# Designing a minibinder against beta-phosphoglucomutase

The target is beta-phosphoglucomutase from Thermomonosporaceae.

Target sequence: MRTRINGGCVLGESAHSVTSVIFGVDAIVDGAQTTAAAWKTALDPFLRAHAAVHETTFTPFDVRADYLRYMCGRPRLEGLRAFLASRDIVLPFDDLRGLAMSQEEFFLGEVRRYGLRPFASTLAAVRRLHRDGVRTAAVSVHPEGAEILRRAGATDLFDVVMDGLDAPGTALPEHPSAQLYLQVAQRLGASPGHTAVIEASAAGVAAAREGGFGVVVGVDRTGATGLREHGADPVLTDLAELRFRRTRAA

Starting binder sequence: MKFKGMTKKEKELFIVDEMIKTGFFIYSGASFLLDQSDDPEIRKLAKEIMSDLEEIFKLLRKIRKALQ

Predicted starting complex, target first:
């Protein structure tokens, strides 16, 4: 149950106090532009070759329209398959994986060179939670998630940071596992029932829901991610409105 | 690869399709070099590779059509 008070969304008010919060890396750092550009870098050579083989017109990947319609906030292979289907292209699973791996490599290359900027509203929310005595963690399914946060200058704000290297086999991006999130809660010393998860990806929302977390908040800054359909409630456009019920003296 | 149990025509179609697939990957690689390289000589050679492959694709399509 949630109640809107003082222009914000208050979580954990009626049933259980939220004592800890886990943030998915996609809710902490702004990677959308870099992700879209990496898709274009990976896909345009493929699309051009496809057009040459089939004697059709080459239409480049559109970093705005195609990204928002097919990729933003969605499982990577699901989005890629849907985009290619819109171009009348069907690929075997291994070829889809190959393109997705190329996109990941280009994305990480850009991040290693230039970093990612954190969302100011997320940093402010983490600082408010700290002042209220709420423990916080950052999680990524990606093995370089902790390095991404370090480059963004965001690591020191969290009590726990875990990525795909900390729990091999539990952090598969296309097959989300609740176990990574449960291990994060364990390191926070918190039960899933008193832990909120804040995610910007459908895969992370699904994993948090499977883990039995008390609240799964979606952050959908574009309106295009469909996080509610994947189990997030509430879904916010901006974490500036996020509030958690404070523990009160008896 | 899986040649066992195929007719002669099926084997020939399989080989032609593998040649197209190989050419596809070479073309895609050349296209990447064209997009990403700062070296004008590499970009020029990438364009030549792509042009030559387009002519090879025409021949492969003709062979494929003749086998159908």
């Amino acid at each position: 149950m949630r109640t809107r008070i003082n222009g914000g969304c208050v979580l954990g008010e009626s049933a259980h106090s939220v004592t800890s919060v886990i943030f998915g890396v996609d809710a902490i750092v702004d990677g959308a532009q870099t992700t879209a550009a990496a898709w274009k870098t990976a896909l345009d050579p493929f699309l051009r070759a496809h057009a040459a083989v089939h004697e059709t017109t080459f239409t480049p990947f559109d970093v705005r329209a195609d990204y928002l319609r097919y990729m933003c906030g969605r499982p990577r292979l699901e989005g890629l398959r849907a985009f290619l289907a819109s171009r009348d292209i069907v690929l075997p699973f291994d070829d889809l994986r190959g393109l997705a791996m190329s996109q990941e490599e280009f994305f990480l290359g850009e991040v290693r060179r230039y970093g990612l900027r954190p969302f100011a509203s997320t940093l402010a929310a983490v600082r408010r939670l700290h002042r209220d005595g709420v423990r916080t963690a950052a999680v990524s399914v990606h093995p370089e998630g902790a390095e991404i946060l370090r480059r963004a200058g965001a690591t020191d704000l969290f009590d726990v940071v875990m990525d795909g290297l900390d729990a091999p086999g539990t952090a598969l991006p296309e097959h989300p596992s609740a176990q990574l999130y449960l291990q994060v809660a364990q390191r926070l010393g918190a039960s899933p029932g008193h832990t909120a998860v804040i995610e910007a990806s459908a895969a992370g929302v699904a994993a948090a829901r499977e883990g039995g977390f008390g609240v799964v908040v979606g952050v959908d800054r574009t309106g295009a991610t469909g996080l509610r359909e994947h189990g997030a409630d509430p879904v916010l456009t901006d974490l500036a409105e996020l509030r958690f019920r404070r523990t009160r003296a008896a | 690869m899986k040649f066992k149990g195929m007719t002669k025509k099926e084997k020939e179609l399989f080989i032609v399709d593998e040649m197209i697939k190989t050419g596809f990957f070479i073309y895609s690689g050349a296209s990447f070099l064209l997009d990403q390289s700062d070296d004008p000589e590499i970009r020029k050679l990438a364009k030549e590779i792509m042009s030559d492959l387009e002519e090879i694709f025409k021949l492969l399509r003709k062979i494929r059509k003749a086998l159908q």

Every structure and binding outcome here is a computed prediction, and none has been measured.

## Round 1

What does S31M, in the binder's first helix, do?

Prediction: It ranks worse than the starting design. S31 rests against target P45 and hydrogen-bonds to target R48. Methionine cannot keep that bond and may be too long for the space. The variant has no reliable placement on the target.

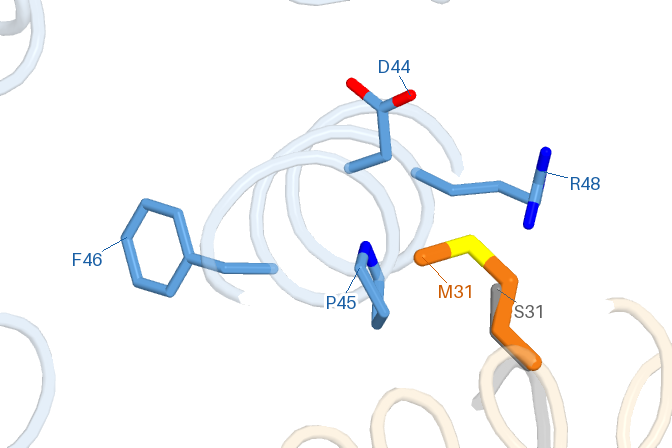
S31M overlaid on the earlier pose near P45 and R48, with the old side chain gray, the new one orange and target residues blue. Here and below, any dashes link polar atoms that lie close in one sampled model; the text follows the consensus of the predictions, so the two can differ.

## Round 2

How do Y27W and F32Q fare together in the first helix?

Prediction: The pair comes out behind, with an uncertain pose. Y27 lies against target R48, A49 and A52, while F32 meets target P45 and F106. The larger ring could crowd one site, or the polar glutamine could weaken packing at the other.

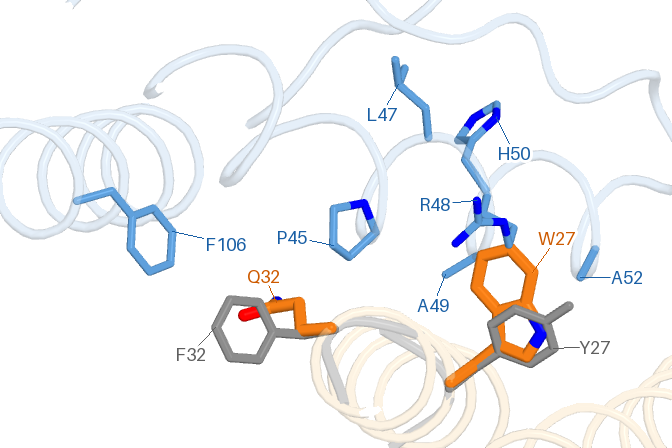
Y27W and F32Q overlaid on the earlier pose, with target P45, R48, A49, A52 and F106.

## Round 3

What about Q36T, further along that helix?

Prediction: It is expected to diminish binding. Q36 only grazes target T41, so its contacts hardly explain why the pose becomes doubtful. Threonine's branched side chain may suit the helix less well.

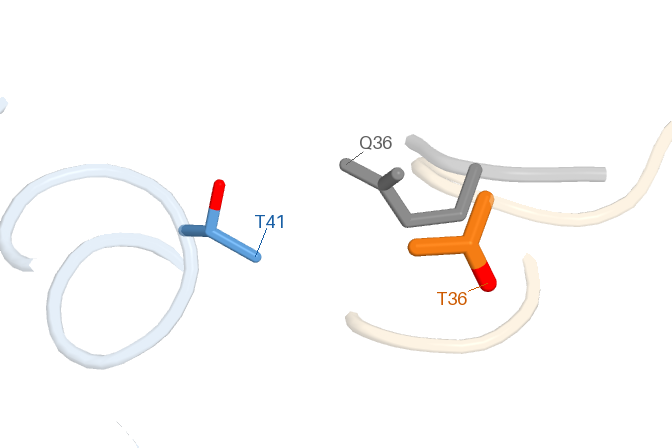
Q36T beside target T41.

## Round 4

Suppose Y27F is paired with R61M, in the second helix?

Prediction: This ranks worse and gives no dependable pose. Phenylalanine keeps the ring but drops the hydroxyl. R61 hydrogen-bonds to the backbone of target V53 and both packs and forms a salt bridge with target E55. Methionine cannot replace those polar links, a plausible cause, though neither swap is isolated.

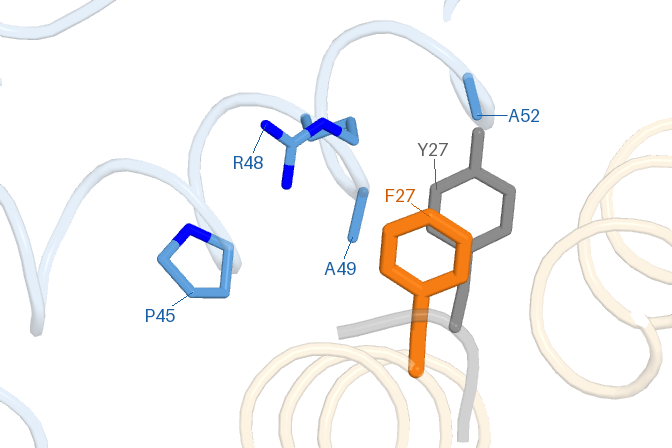
Y27F with target P45, R48, A49 and A52.

## Round 5

How does the binder respond to F32W with R61A?

Prediction: The combination is likely harmful, and its placement is unclear. Tryptophan adds bulk beside target P45 and F106, while alanine removes the charge and reach that engage target E55. Either could be responsible.

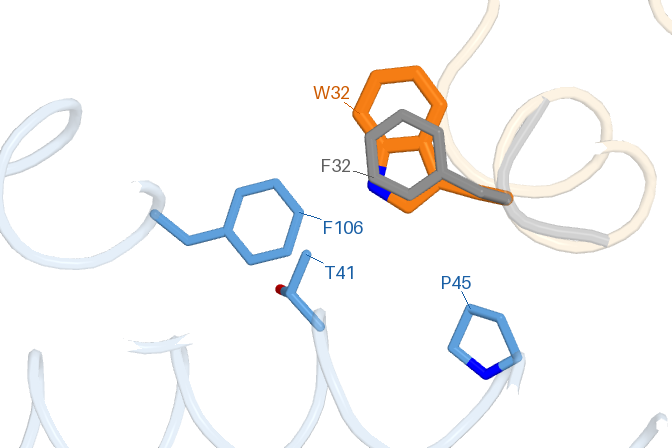
F32W overlaid on the earlier pose near target T41, P45 and F106.

## Round 6

What follows from I15V in the first helix and L59P in the second?

Prediction: The pair ranks better and becomes the incumbent, the design that further swaps build on. Neither position touches the target consistently, before or after, but R61 gains a hydrogen bond to the backbone of target A52. Proline tends to disrupt helices and might reposition nearby R61, although neither swap can be credited alone.

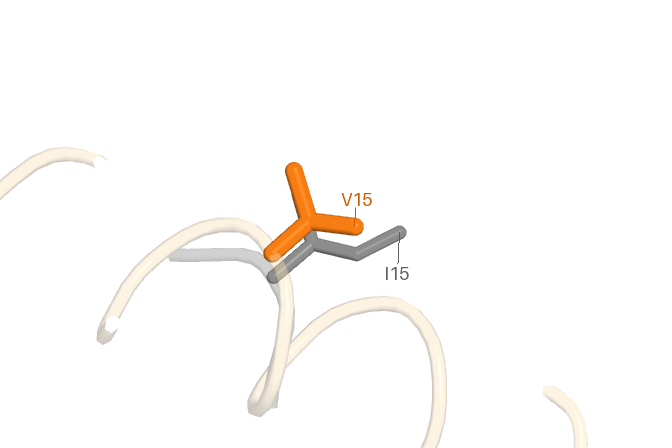
I15V, with no target residue close enough to be drawn.

## Round 7

Where do F24L, M50N and F57H take the design?

Prediction: It falls far behind the incumbent, with no convincing pose. In the first helix, F24 nestles against target F46, A49, H50 and V53. In the second, M50 leans on target R48, and F57 covers target A52 and V53. All three replacements are smaller or more polar, so they probably erode hydrophobic packing.

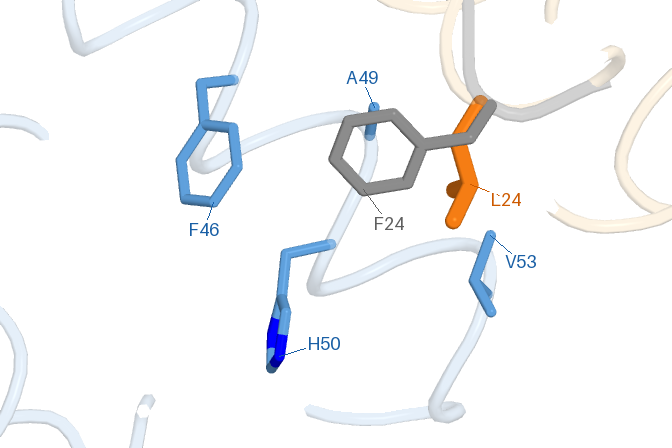
F24L overlaid on the earlier pose, with target F46, A49, H50 and V53.

## Round 8

What happens with S31A?

Prediction: It ranks far better and is carried forward. The serine's hydrogen bond to target R48 disappears, and alanine packs against both P45 and R48. Binder M50 also loses its contact with R48. A small, nonpolar, helix-favoring residue apparently suits this spot more than a hydroxyl does, which suggests that methionine's problem in round 1 is size.

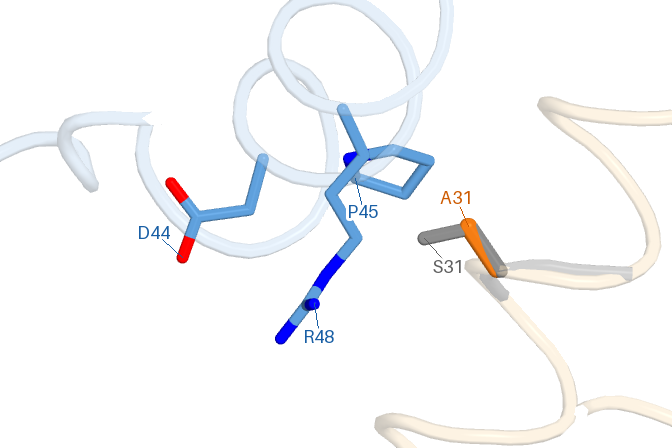
S31A beside target D44, P45 and R48.

## Round 9

What if the second helix takes both F57M and R61M?

Prediction: Binding is expected to diminish sharply, and the pose is unresolved. A flexible chain replaces the flat ring over target A52 and V53. Methionine at 61 can supply neither the hydrogen bonds to their backbone nor the salt bridge to E55. Both losses may matter.

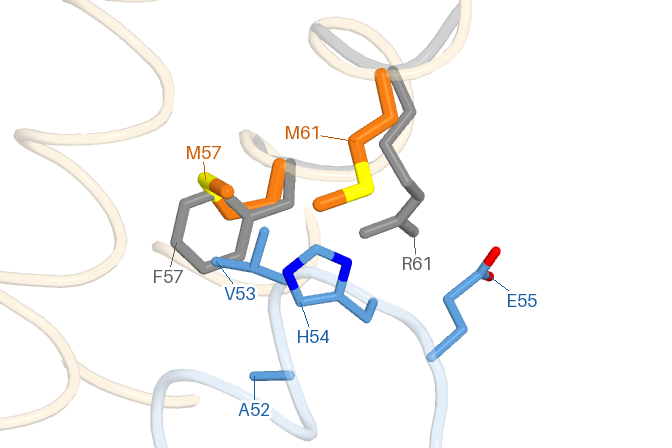
R61M and F57M overlaid on the earlier pose near target A52, V53 and E55.

## Round 10

How do Y27Q and A31Y compare with the incumbent?

Prediction: Together they rank far worse, without a trustworthy pose. Glutamine removes the ring lying along target R48, A49 and A52, while tyrosine puts a large ring where alanine fits against P45 and R48. Lost packing and crowding are both plausible.

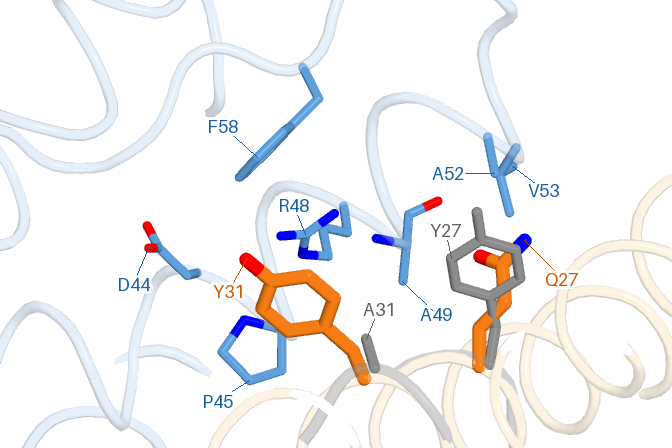
A31Y and Y27Q overlaid on the earlier pose, with target P45, R48, A49 and A52.

## Round 11

What is the effect of F24H alone?

Prediction: It comes out far behind, and the binder's placement is uncertain. Histidine keeps a ring, but a smaller, more polar one. The patch formed by target F46, A49, H50 and V53 seems to need phenylalanine's broad hydrophobic face.

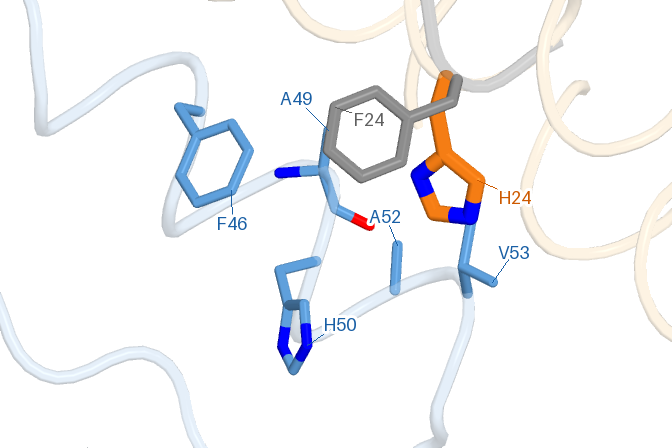
F24H overlaid on the earlier pose among target F46, A49, H50 and V53.

## Round 12

And if F24H comes with A31V and R61F?

Prediction: The trio ranks far worse and yields no reliable pose. Valine adds branching beside target P45 and R48, and phenylalanine cannot pair with the charge of E55. Because F24H is already predicted to be very harmful alone, this says little about the other two swaps.

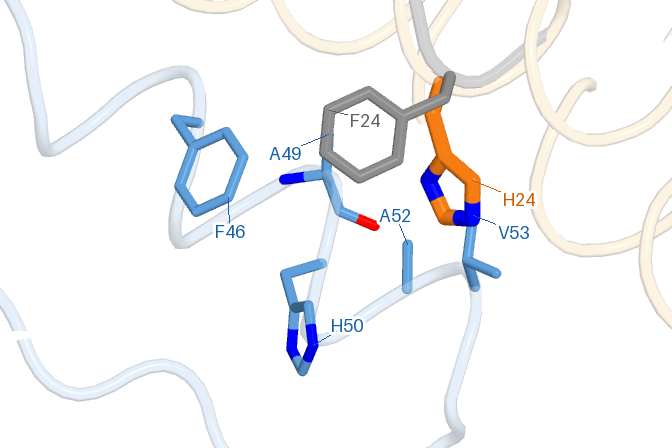
F24H from this variant overlaid on the earlier pose near target F46, A49, H50 and V53.

## Round 13

What does Y27E do by itself?

Prediction: It diminishes modelled binding greatly and leaves the pose in doubt. Glutamate could in principle pair with target R48, but it gives up the ring that also covers A49 and A52. This position appears to need packing surface more than a complementary charge.

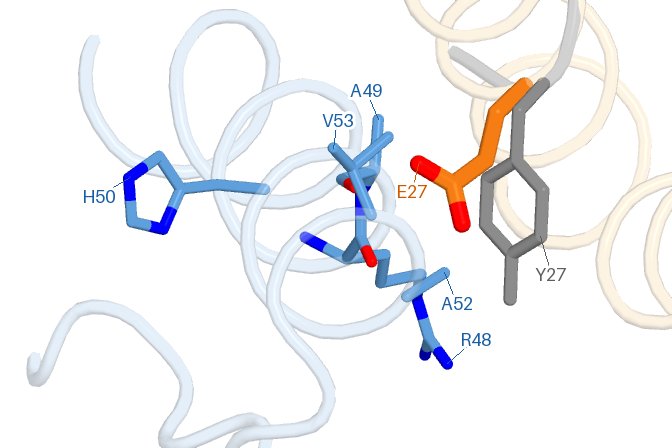
Y27E overlaid on the earlier pose beside target R48, A49 and A52.

## Round 14

How does F24L fare alongside S28M, one helical turn away?

Prediction: The pair lands far behind the incumbent, with no clear pose. S28 only brushes target P45, F46 and A49, so methionine might add packing there, while leucine removes the ring against F46 and V53. The loss at 24 is the likelier cause, though S28M is never tested alone.

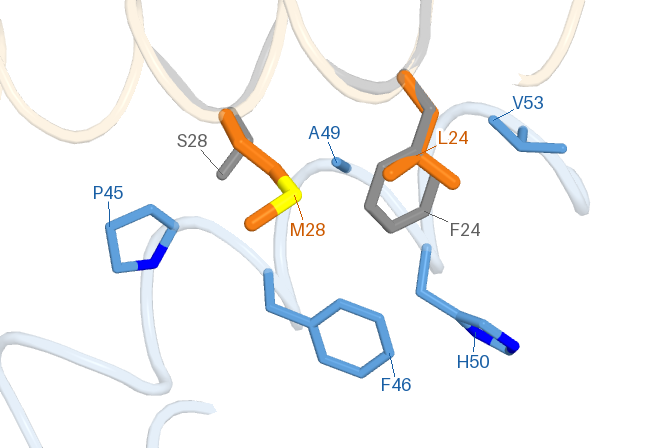
F24L and S28M with target P45, F46, A49, H50 and V53.

## Round 15

What comes of K11Q, F14K and S28W, all in the first helix?

Prediction: They are expected to boost binding, and all three enter the incumbent. Positions 11 and 14 make no lasting target contact in either form. Where serine offers little, W28 packs against target P45 and F46 and reaches L99. Covering this hydrophobic surface is a plausible source of the gain, but the other swaps may contribute.

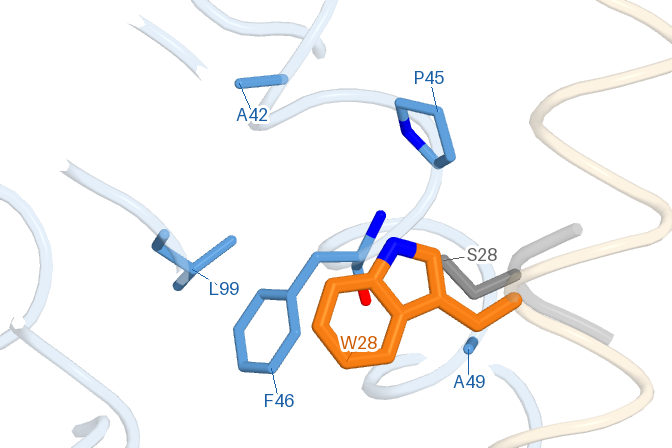
S28W with target A42, P45, F46, A49 and L99.

## Round 16

What does R61S do on its own?

Prediction: It ranks far worse. In the incumbent, R61 hydrogen-bonds to the backbone of target V53, packs against E55 and forms a salt bridge with it. Serine retains only a glancing contact with E55. Arginine's length and charge both seem useful, consistent with every earlier variant that replaces it.

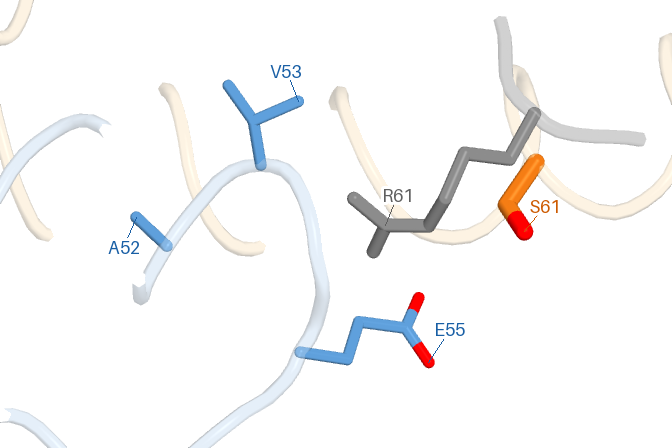
R61S near target A52, V53 and E55.

## The resulting design

The best design is that of round 15, carrying K11Q, F14K, I15V, S28W, S31A and L59P. It ranks far better than the start and has a confidently predicted interface.

Its sequence is: MKFKGMTKKEQELKVVDEMIKTGFFIYWGAAFLLDQSDDPEIRKLAKEIMSDLEEIFKPLRKIRKALQ

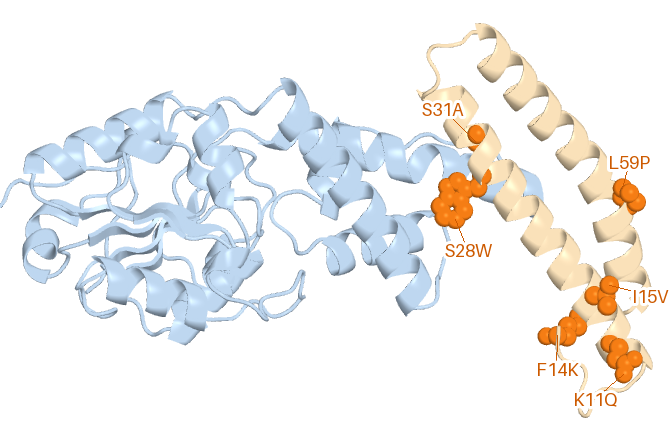
The whole final complex, with the target pale blue, the binder pale orange and the side chains that differ from the start as orange spheres.

## What this target wants from a binder

The predictions favor aromatic side chains along the target's helical surface from P45 to V53. Binder F24 covers target F46, A49, H50 and V53, while Y27 lies along R48, A49 and A52. Binder W28 extends the packing to target L99, F32 to F106, and F57 meets A52 and V53. Support is clearest for F24 and Y27, since positions 28, 32 and 57 change only alongside other swaps.

Among these rings, the models prefer a small nonpolar alanine at 31. At the edges, they favor a long, positive arginine at 61 for target E55 and the V53 backbone, and glutamine over threonine at 36, which packs on target T41 in the final model. Binder D35 forms a salt bridge with target R48 but also sits near the like charge of D44, and no swap tests it.

On these predictions, the things to avoid are a polar ring at 24, an acidic replacement for the ring at 27, bulk at 31 and a short, uncharged residue at 61.